A methionine on a loop, next to a patch of strand built around a phenylalanine, marks this site on an N-acetyltransferase from a Flavobacteriales bacterium. The binder is a nanobody of 120 residues. Every structure and outcome here is computed, with designs judged at their predicted interface, and nothing is measured.

The target sequence is: MSDLSRIPMVNDTSSRQFEMEVDGRMAKVEYELNGTKMFLTHAKVPKSLAGKGVGAEIVERVFTFIEENNLKLVPMCSFVTAHLRKHPEWKRIVEKGVEV

The starting nanobody is: QVQLQESGGGLVQAGGSLRLSCAASGSTSSIKGMGWYRQAPGKEREFVAGIYRTGIKAYADSVKGRFTISRDNDTVYLQMNSLKPEDTAVYYCAAILGLDLLEAGDMDYWGQGTQVTVSS

Computed backbone of the complex, before any changes:
Amino acid sequence: MSDLSRIPMVNDTSSRQFEMEVDGRMAKVEYELNGTKMFLTHAKVPKSLAGKGVGAEIVERVFTFIEENNLKLVPMCSFVTAHLRKHPEWKRIVEKGVEV
Amino acid sequence: QVQLQESGGGLVQAGGSLRLSCAASGSTSSIKGMGWYRQAPGKEREFVAGIYRTGIKAYADSVKGRFTISRDNDTVYLQMNSLKPEDTAVYYCAAILGLDLLEAGDMDYWGQGTQVTVSS
Repeated sequence: MSDLSRIPMVNDTSSRQFEMEVDGRMAKVEYELNGTKMFLTHAKVPKSLAGKGVGAEIVERVFTFIEENNLKLVPMCSFVTAHLRKHPEWKRIVEKGVEV
Repeated sequence: QVQLQESGGGLVQAGGSLRLSCAASGSTSSIKGMGWYRQAPGKEREFVAGIYRTGIKAYADSVKGRFTISRDNDTVYLQMNSLKPEDTAVYYCAAILGLDLLEAGDMDYWGQGTQVTVSS
């Protein structure tokens, strides 16, 4: 199992995206922030990183960021909604009224 | 330029059902989601239900479990069951260019409104 725990995630606020560089490739989660709502609009995980858990790892870290910063999640892409369905404990951070 | 055409409003007894439709036409590729707002006399317009292009749905607490939003291409439907007199309002379809269905405003597209009247 790859030890992704040593790879940092960067929040690039000027580009409004979270980034993880793994094996020279960039995984990204793009967002928009409106008040306390963080809309996760796109997730881009390079195909060369498929099967290495990078997608799940970056989403978990983004969800942790949302919770620690007292924000609410609005999932706008299928990658994020798939993760929420697999890990329904994270539905606690989803904006009130939004169904996943 | 997006045009919205609502239909399906009317008069119904409490406990009854209605189905609203809203068809979007024109330059619809920029629409991020569609939904319904309502305004009763003397009240501010309020969010009812919406559906993003991704299929994610949102509902106001007052209608959860009674109303169901669905979408077929550029047409959205609102199935309203177990209607109550307090559901009486003009219902407006909205097509949202921004990301927040719950905060539609001047920069979004709006239908003409369709009256829903629920008698006791």

Numbering runs sequentially along each chain rather than by an antibody scheme. Each step mutates the best design so far, initially the starting nanobody, and is compared with it.

What happens when CDR2 takes Y52L and A58T? The pair is predicted to diminish binding sharply. Originally Y52 lies against the target's M76, and A58 against its V98. The variant cannot be placed reliably on the target, so neither mutation can be singled out.

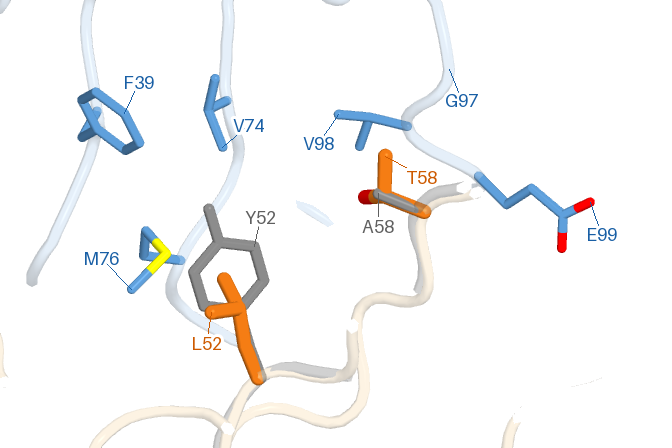
Y52L and A58T laid onto the earlier pose near target M76 and V98, with old side chains gray, new ones orange and target residues blue. Each close-up shows one of several predicted models, with close polar atoms joined by dashes; the text goes by what most predictions agree on, which may be fewer bonds.

How do L99Y and D100Q fare in CDR3? They are inferior by the score. L99 rests on the target's E32, F39 and T41, while D100 touches F39 and forms a salt bridge with K37. Glutamine lacks the charge for that bridge, but the new pose is too uncertain to confirm a cause.

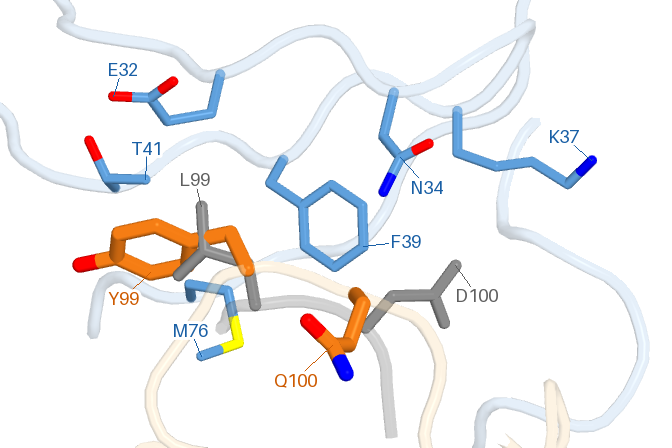
L99Y and D100Q near target E32, K37, F39 and T41.

What about A58L with D100S? Predicted binding is greatly diminished, and no dependable pose emerges. Leucine adds bulk where alanine meets the target's V98, and serine removes a charge paired with its K37. Either could be responsible.

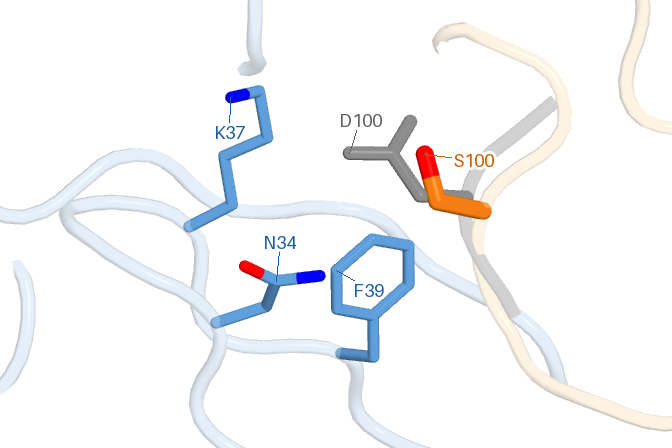
D100S beside target N34, K37 and F39.

What comes of T54S, D100E and L102Y? The trio is far inferior by the score. Beforehand, T54 only grazes the target's M76 and L102 its K37. Glutamate keeps the charge of D100 on a longer side chain, but the binder's placement is doubtful and the loss goes unexplained.

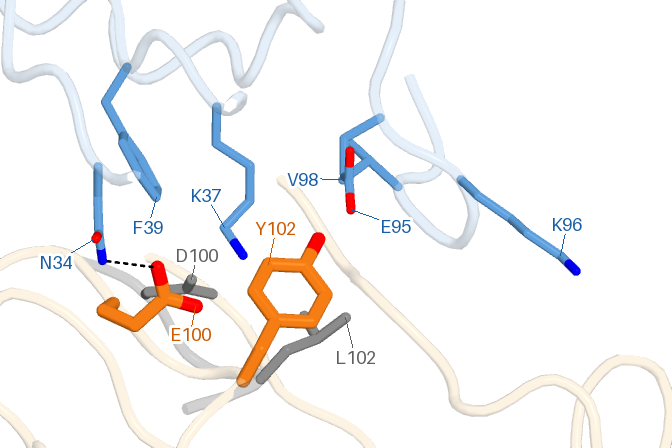
D100E and L102Y near target K37, F39 and E95.

What does L99F do alone? It is predicted to boost binding greatly. Phenylalanine keeps leucine's contacts with the target's E32, F39 and T41 and also reaches M76, while the binder's L102 settles against target E95. The broad ring probably covers this patch more fully. L99F is carried forward.

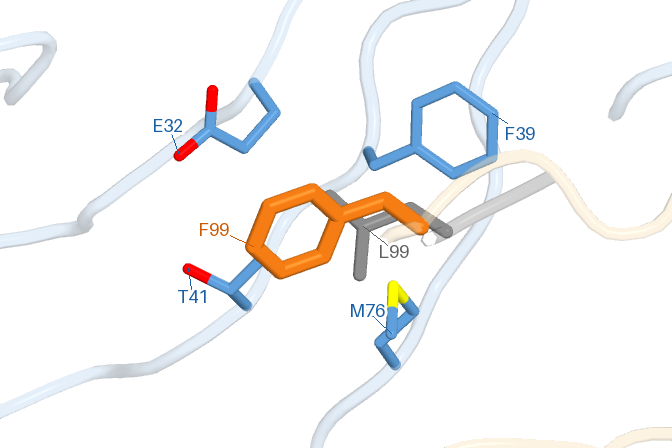
L99F among target E32, F39, T41 and M76.

How does the binder respond to Y59K, L102Y and E103G? Its predicted binding is much diminished. Y59 in CDR2 ordinarily lies against the target's E99 and shares a backbone hydrogen bond with G97, L102 meets target E95, and E103 forms a salt bridge with target K37. Glycine cannot make that bridge, though with three mutations and an unreliable pose the cause stays open.

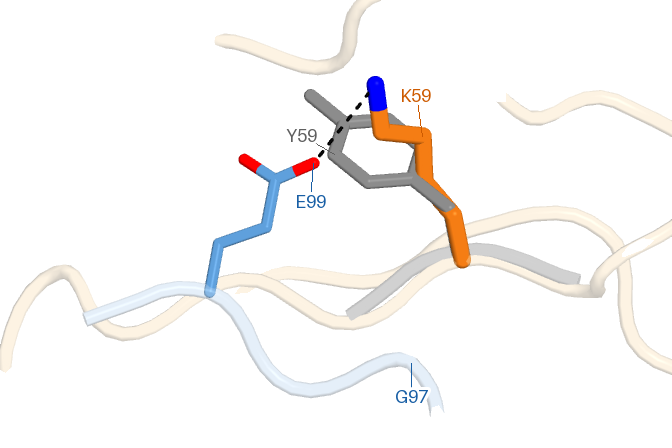
Y59K beside target G97 and E99.

What follows from I56E in CDR2? The variant is far inferior by the score and has no trustworthy pose. Isoleucine sits against the target's P75 and T81, so a likely explanation is that a carboxylate pays to shed water there without finding a positive partner.

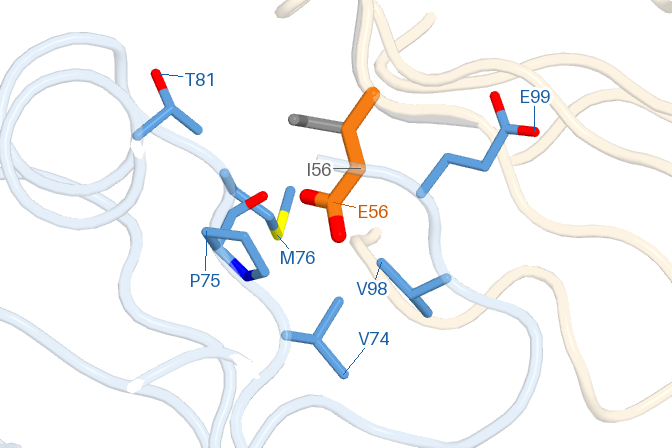
I56E laid onto the earlier pose near target P75, M76 and T81.

And Y52W together with D106L? This step is predicted to boost binding. Tryptophan, like tyrosine, lies on the target's V74 and M76, while leucine at 106 in CDR3 replaces a hydrogen bond to target N34 with a glancing touch. The larger ring plausibly suits those nonpolar residues, although it is not tested alone. Both mutations are kept.

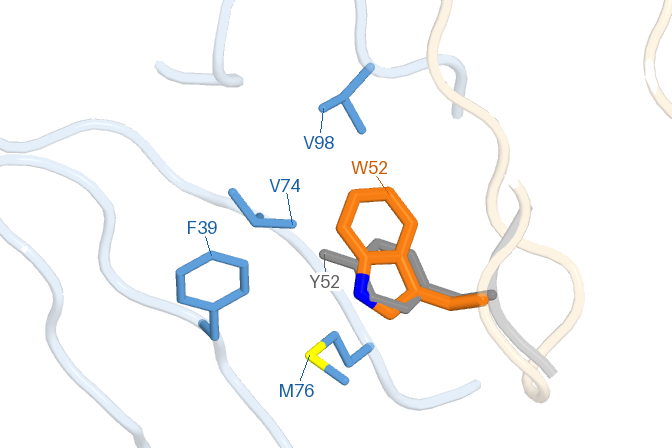
Y52W near target F39, V74 and M76.

Where do T54V, I96S and L106D lead? The result is superior by the score, and all three are adopted. Valine gives up threonine's hydrogen bond to the backbone of target M76 but stays against that residue, a natural partner for a nonpolar side chain. The restored D106 bonds to target N34 again, and binder position 96 has no lasting contact before or after. Elsewhere, I56 meets target M76 and D100 meets N34, while E103 loses a hydrogen bond to N34. The credit cannot be divided.

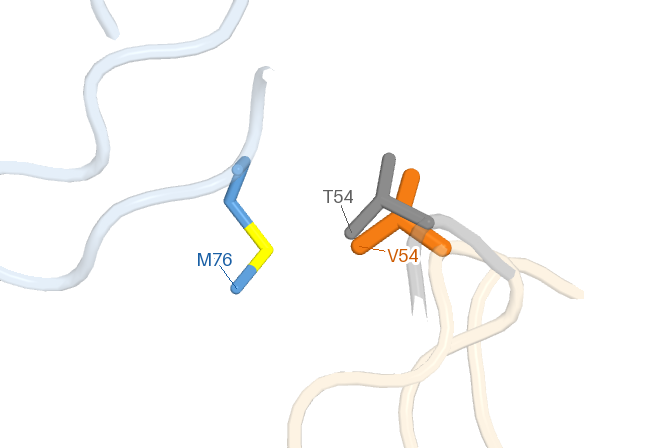
T54V beside target M76.

What is the effect of L102N? It is predicted to diminish binding steeply. Leucine now rests against the target's K37 and E95, and asparagine hardly reaches either. Those charged residues have nonpolar stems, which probably favor leucine over a polar amide.

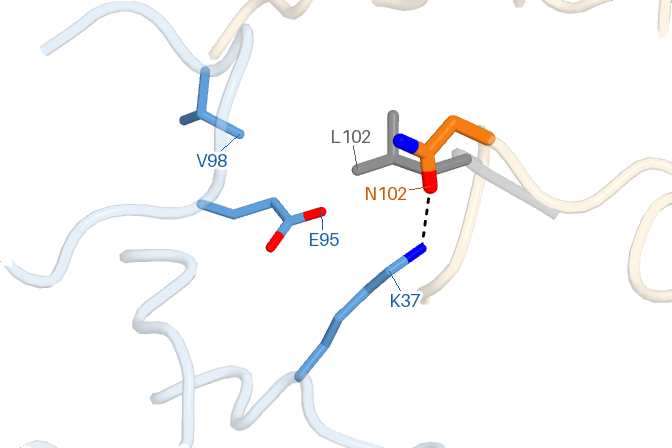
L102N near target K37, E95 and V98.

How do V54I and F99Y compare? They are about level by the score and are not adopted. Isoleucine keeps valine's contact with the target's M76, and tyrosine keeps phenylalanine's with E32, F39, T41 and M76. The extra carbon and hydroxyl appear to be tolerated without adding anything.

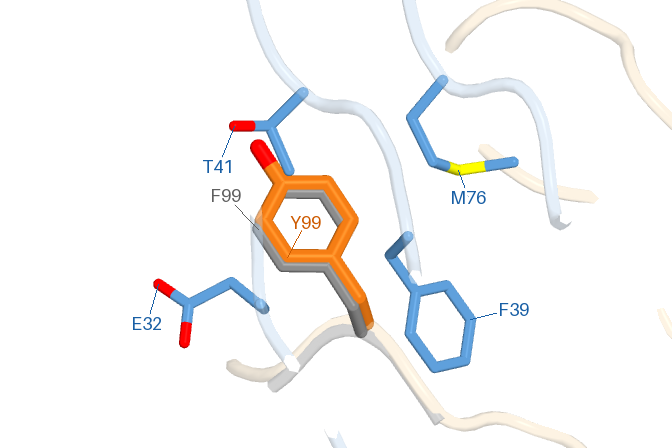
F99Y among target E32, F39, T41 and M76.

What does A58Y bring? Predicted binding is heavily diminished, leaving no credible pose. Alanine fits against the target's V98, between K57 and Y59, whose backbones bond to target E99 and G97. A larger side chain may force the chains apart, which would also fit the earlier losses involving threonine and leucine here.

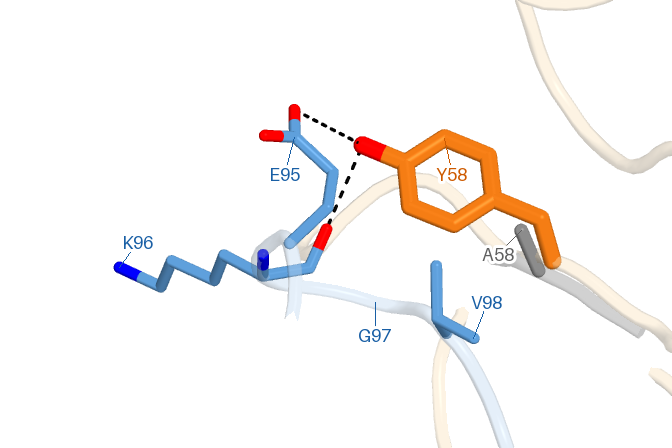
A58Y near target K96, G97 and V98.

What if F99L puts leucine back? Predicted binding is essentially unchanged, and F99 stays. Leucine retains the target's E32 and F39 but loses T41 and M76. The contacts do not explain why the ring helped so much earlier and matters so little now. Perhaps W52 and V54 now cover M76 well enough.

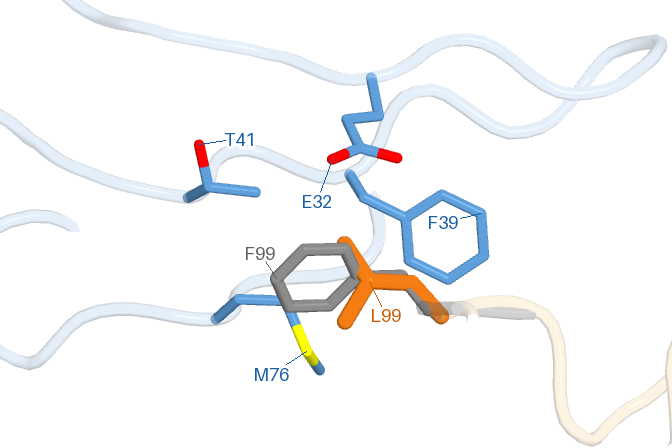
F99L near target E32, F39, T41 and M76.

How does I56V combine with F99Y? The score shows little difference, so neither is kept. Valine still touches the target's M76, and tyrosine again preserves all of phenylalanine's partners. A slightly smaller nonpolar residue seems acceptable at 56.

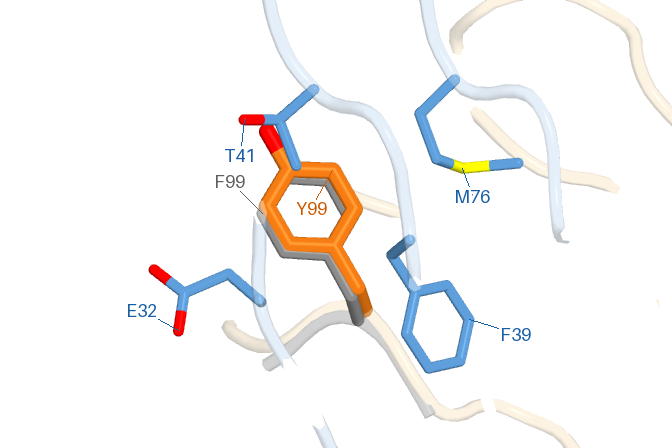
F99Y beside target E32, F39, T41 and M76.

What results from E103S and D106E? Predicted binding holds about steady, and the best design so far stands. Serine turns the salt bridge with the target's K37 into a hydrogen bond, while glutamate at 106 only brushes target N34, to which aspartate was bonded. These polar contacts look adjustable, possibly because D100 still pairs with K37.

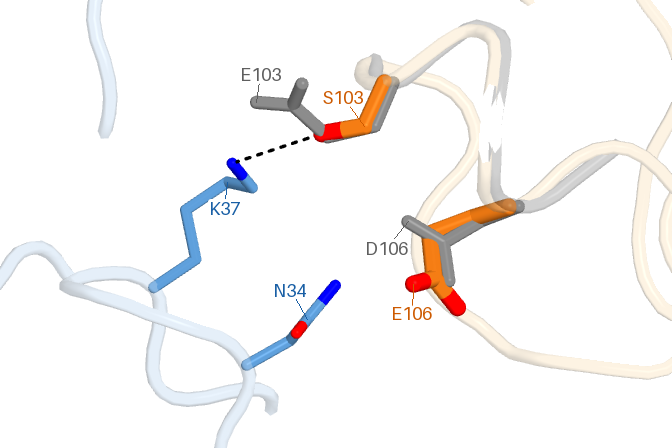
E103S and D106E near target N34 and K37.

How do I56T, Y59D and L102R turn out? Together they are far inferior by the score. Threonine leaves the target's M76 for P75, bonding to its backbone. Aspartate keeps the backbone bond to target G97 but loses tyrosine's contact with E99, a residue of like charge. Arginine leaves target K37, forms a salt bridge with E95 and bonds to the backbone of K96 and G97. Meanwhile V54 gains target C77 and S78, and D100 loses its packing against N34. The new polar bonds apparently fail to repay the lost packing, though no one mutation can be blamed.

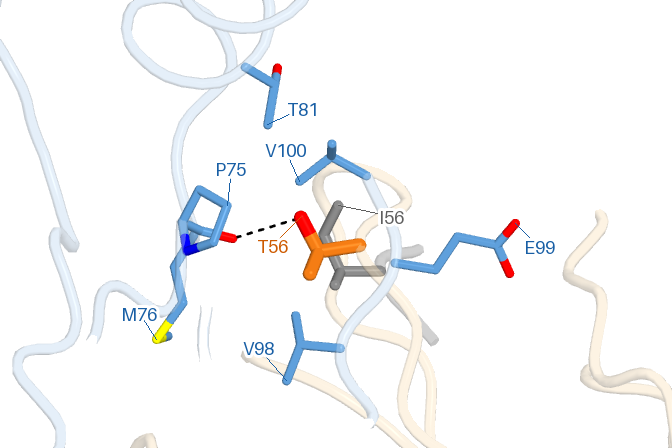
I56T near target P75, M76 and T81.

The best design overall carries Y52W, T54V, I96S and L99F. It is far superior to the start by the score, and its interface is predicted with confidence.

Its sequence is: QVQLQESGGGLVQAGGSLRLSCAASGSTSSIKGMGWYRQAPGKEREFVAGIWRVGIKAYADSVKGRFTISRDNDTVYLQMNSLKPEDTAVYYCAASLGFDLLEAGDMDYWGQGTQVTVSS

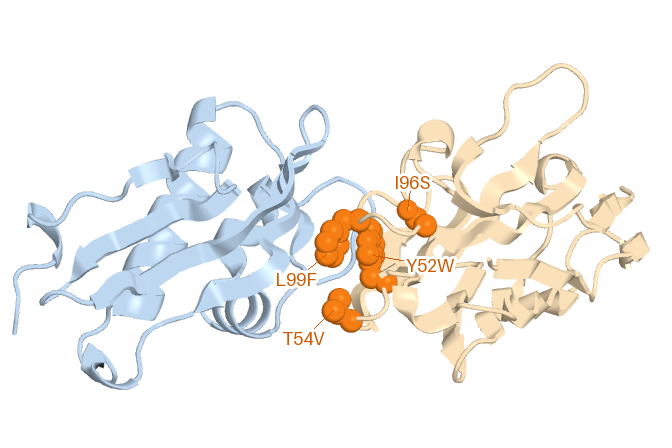
The final complex, with the target pale blue, the binder pale orange and side chains that differ from the start as orange spheres.

The predictions favor nonpolar cover around the target's M76, supplied by binder W52, V54, I56 and F99, with W52 also reaching target F39 and V74. In the final setting, position 99 accepts phenylalanine, tyrosine or leucine over the target's strands. Along target G97 to E99, the predictions favor backbone pairing through binder K57 and Y59, with a small alanine at 58, while framework D61 forms a salt bridge with target K96.

Around the target's K37, the favored design keeps leucine at 102 and aspartate at 100, although the latter is never mutated alone. Positions 103 and 106 appear to tolerate other polar residues. The clearest things to avoid, by these predictions, are bulk at 58, an acid at 56 and a small polar residue at 102.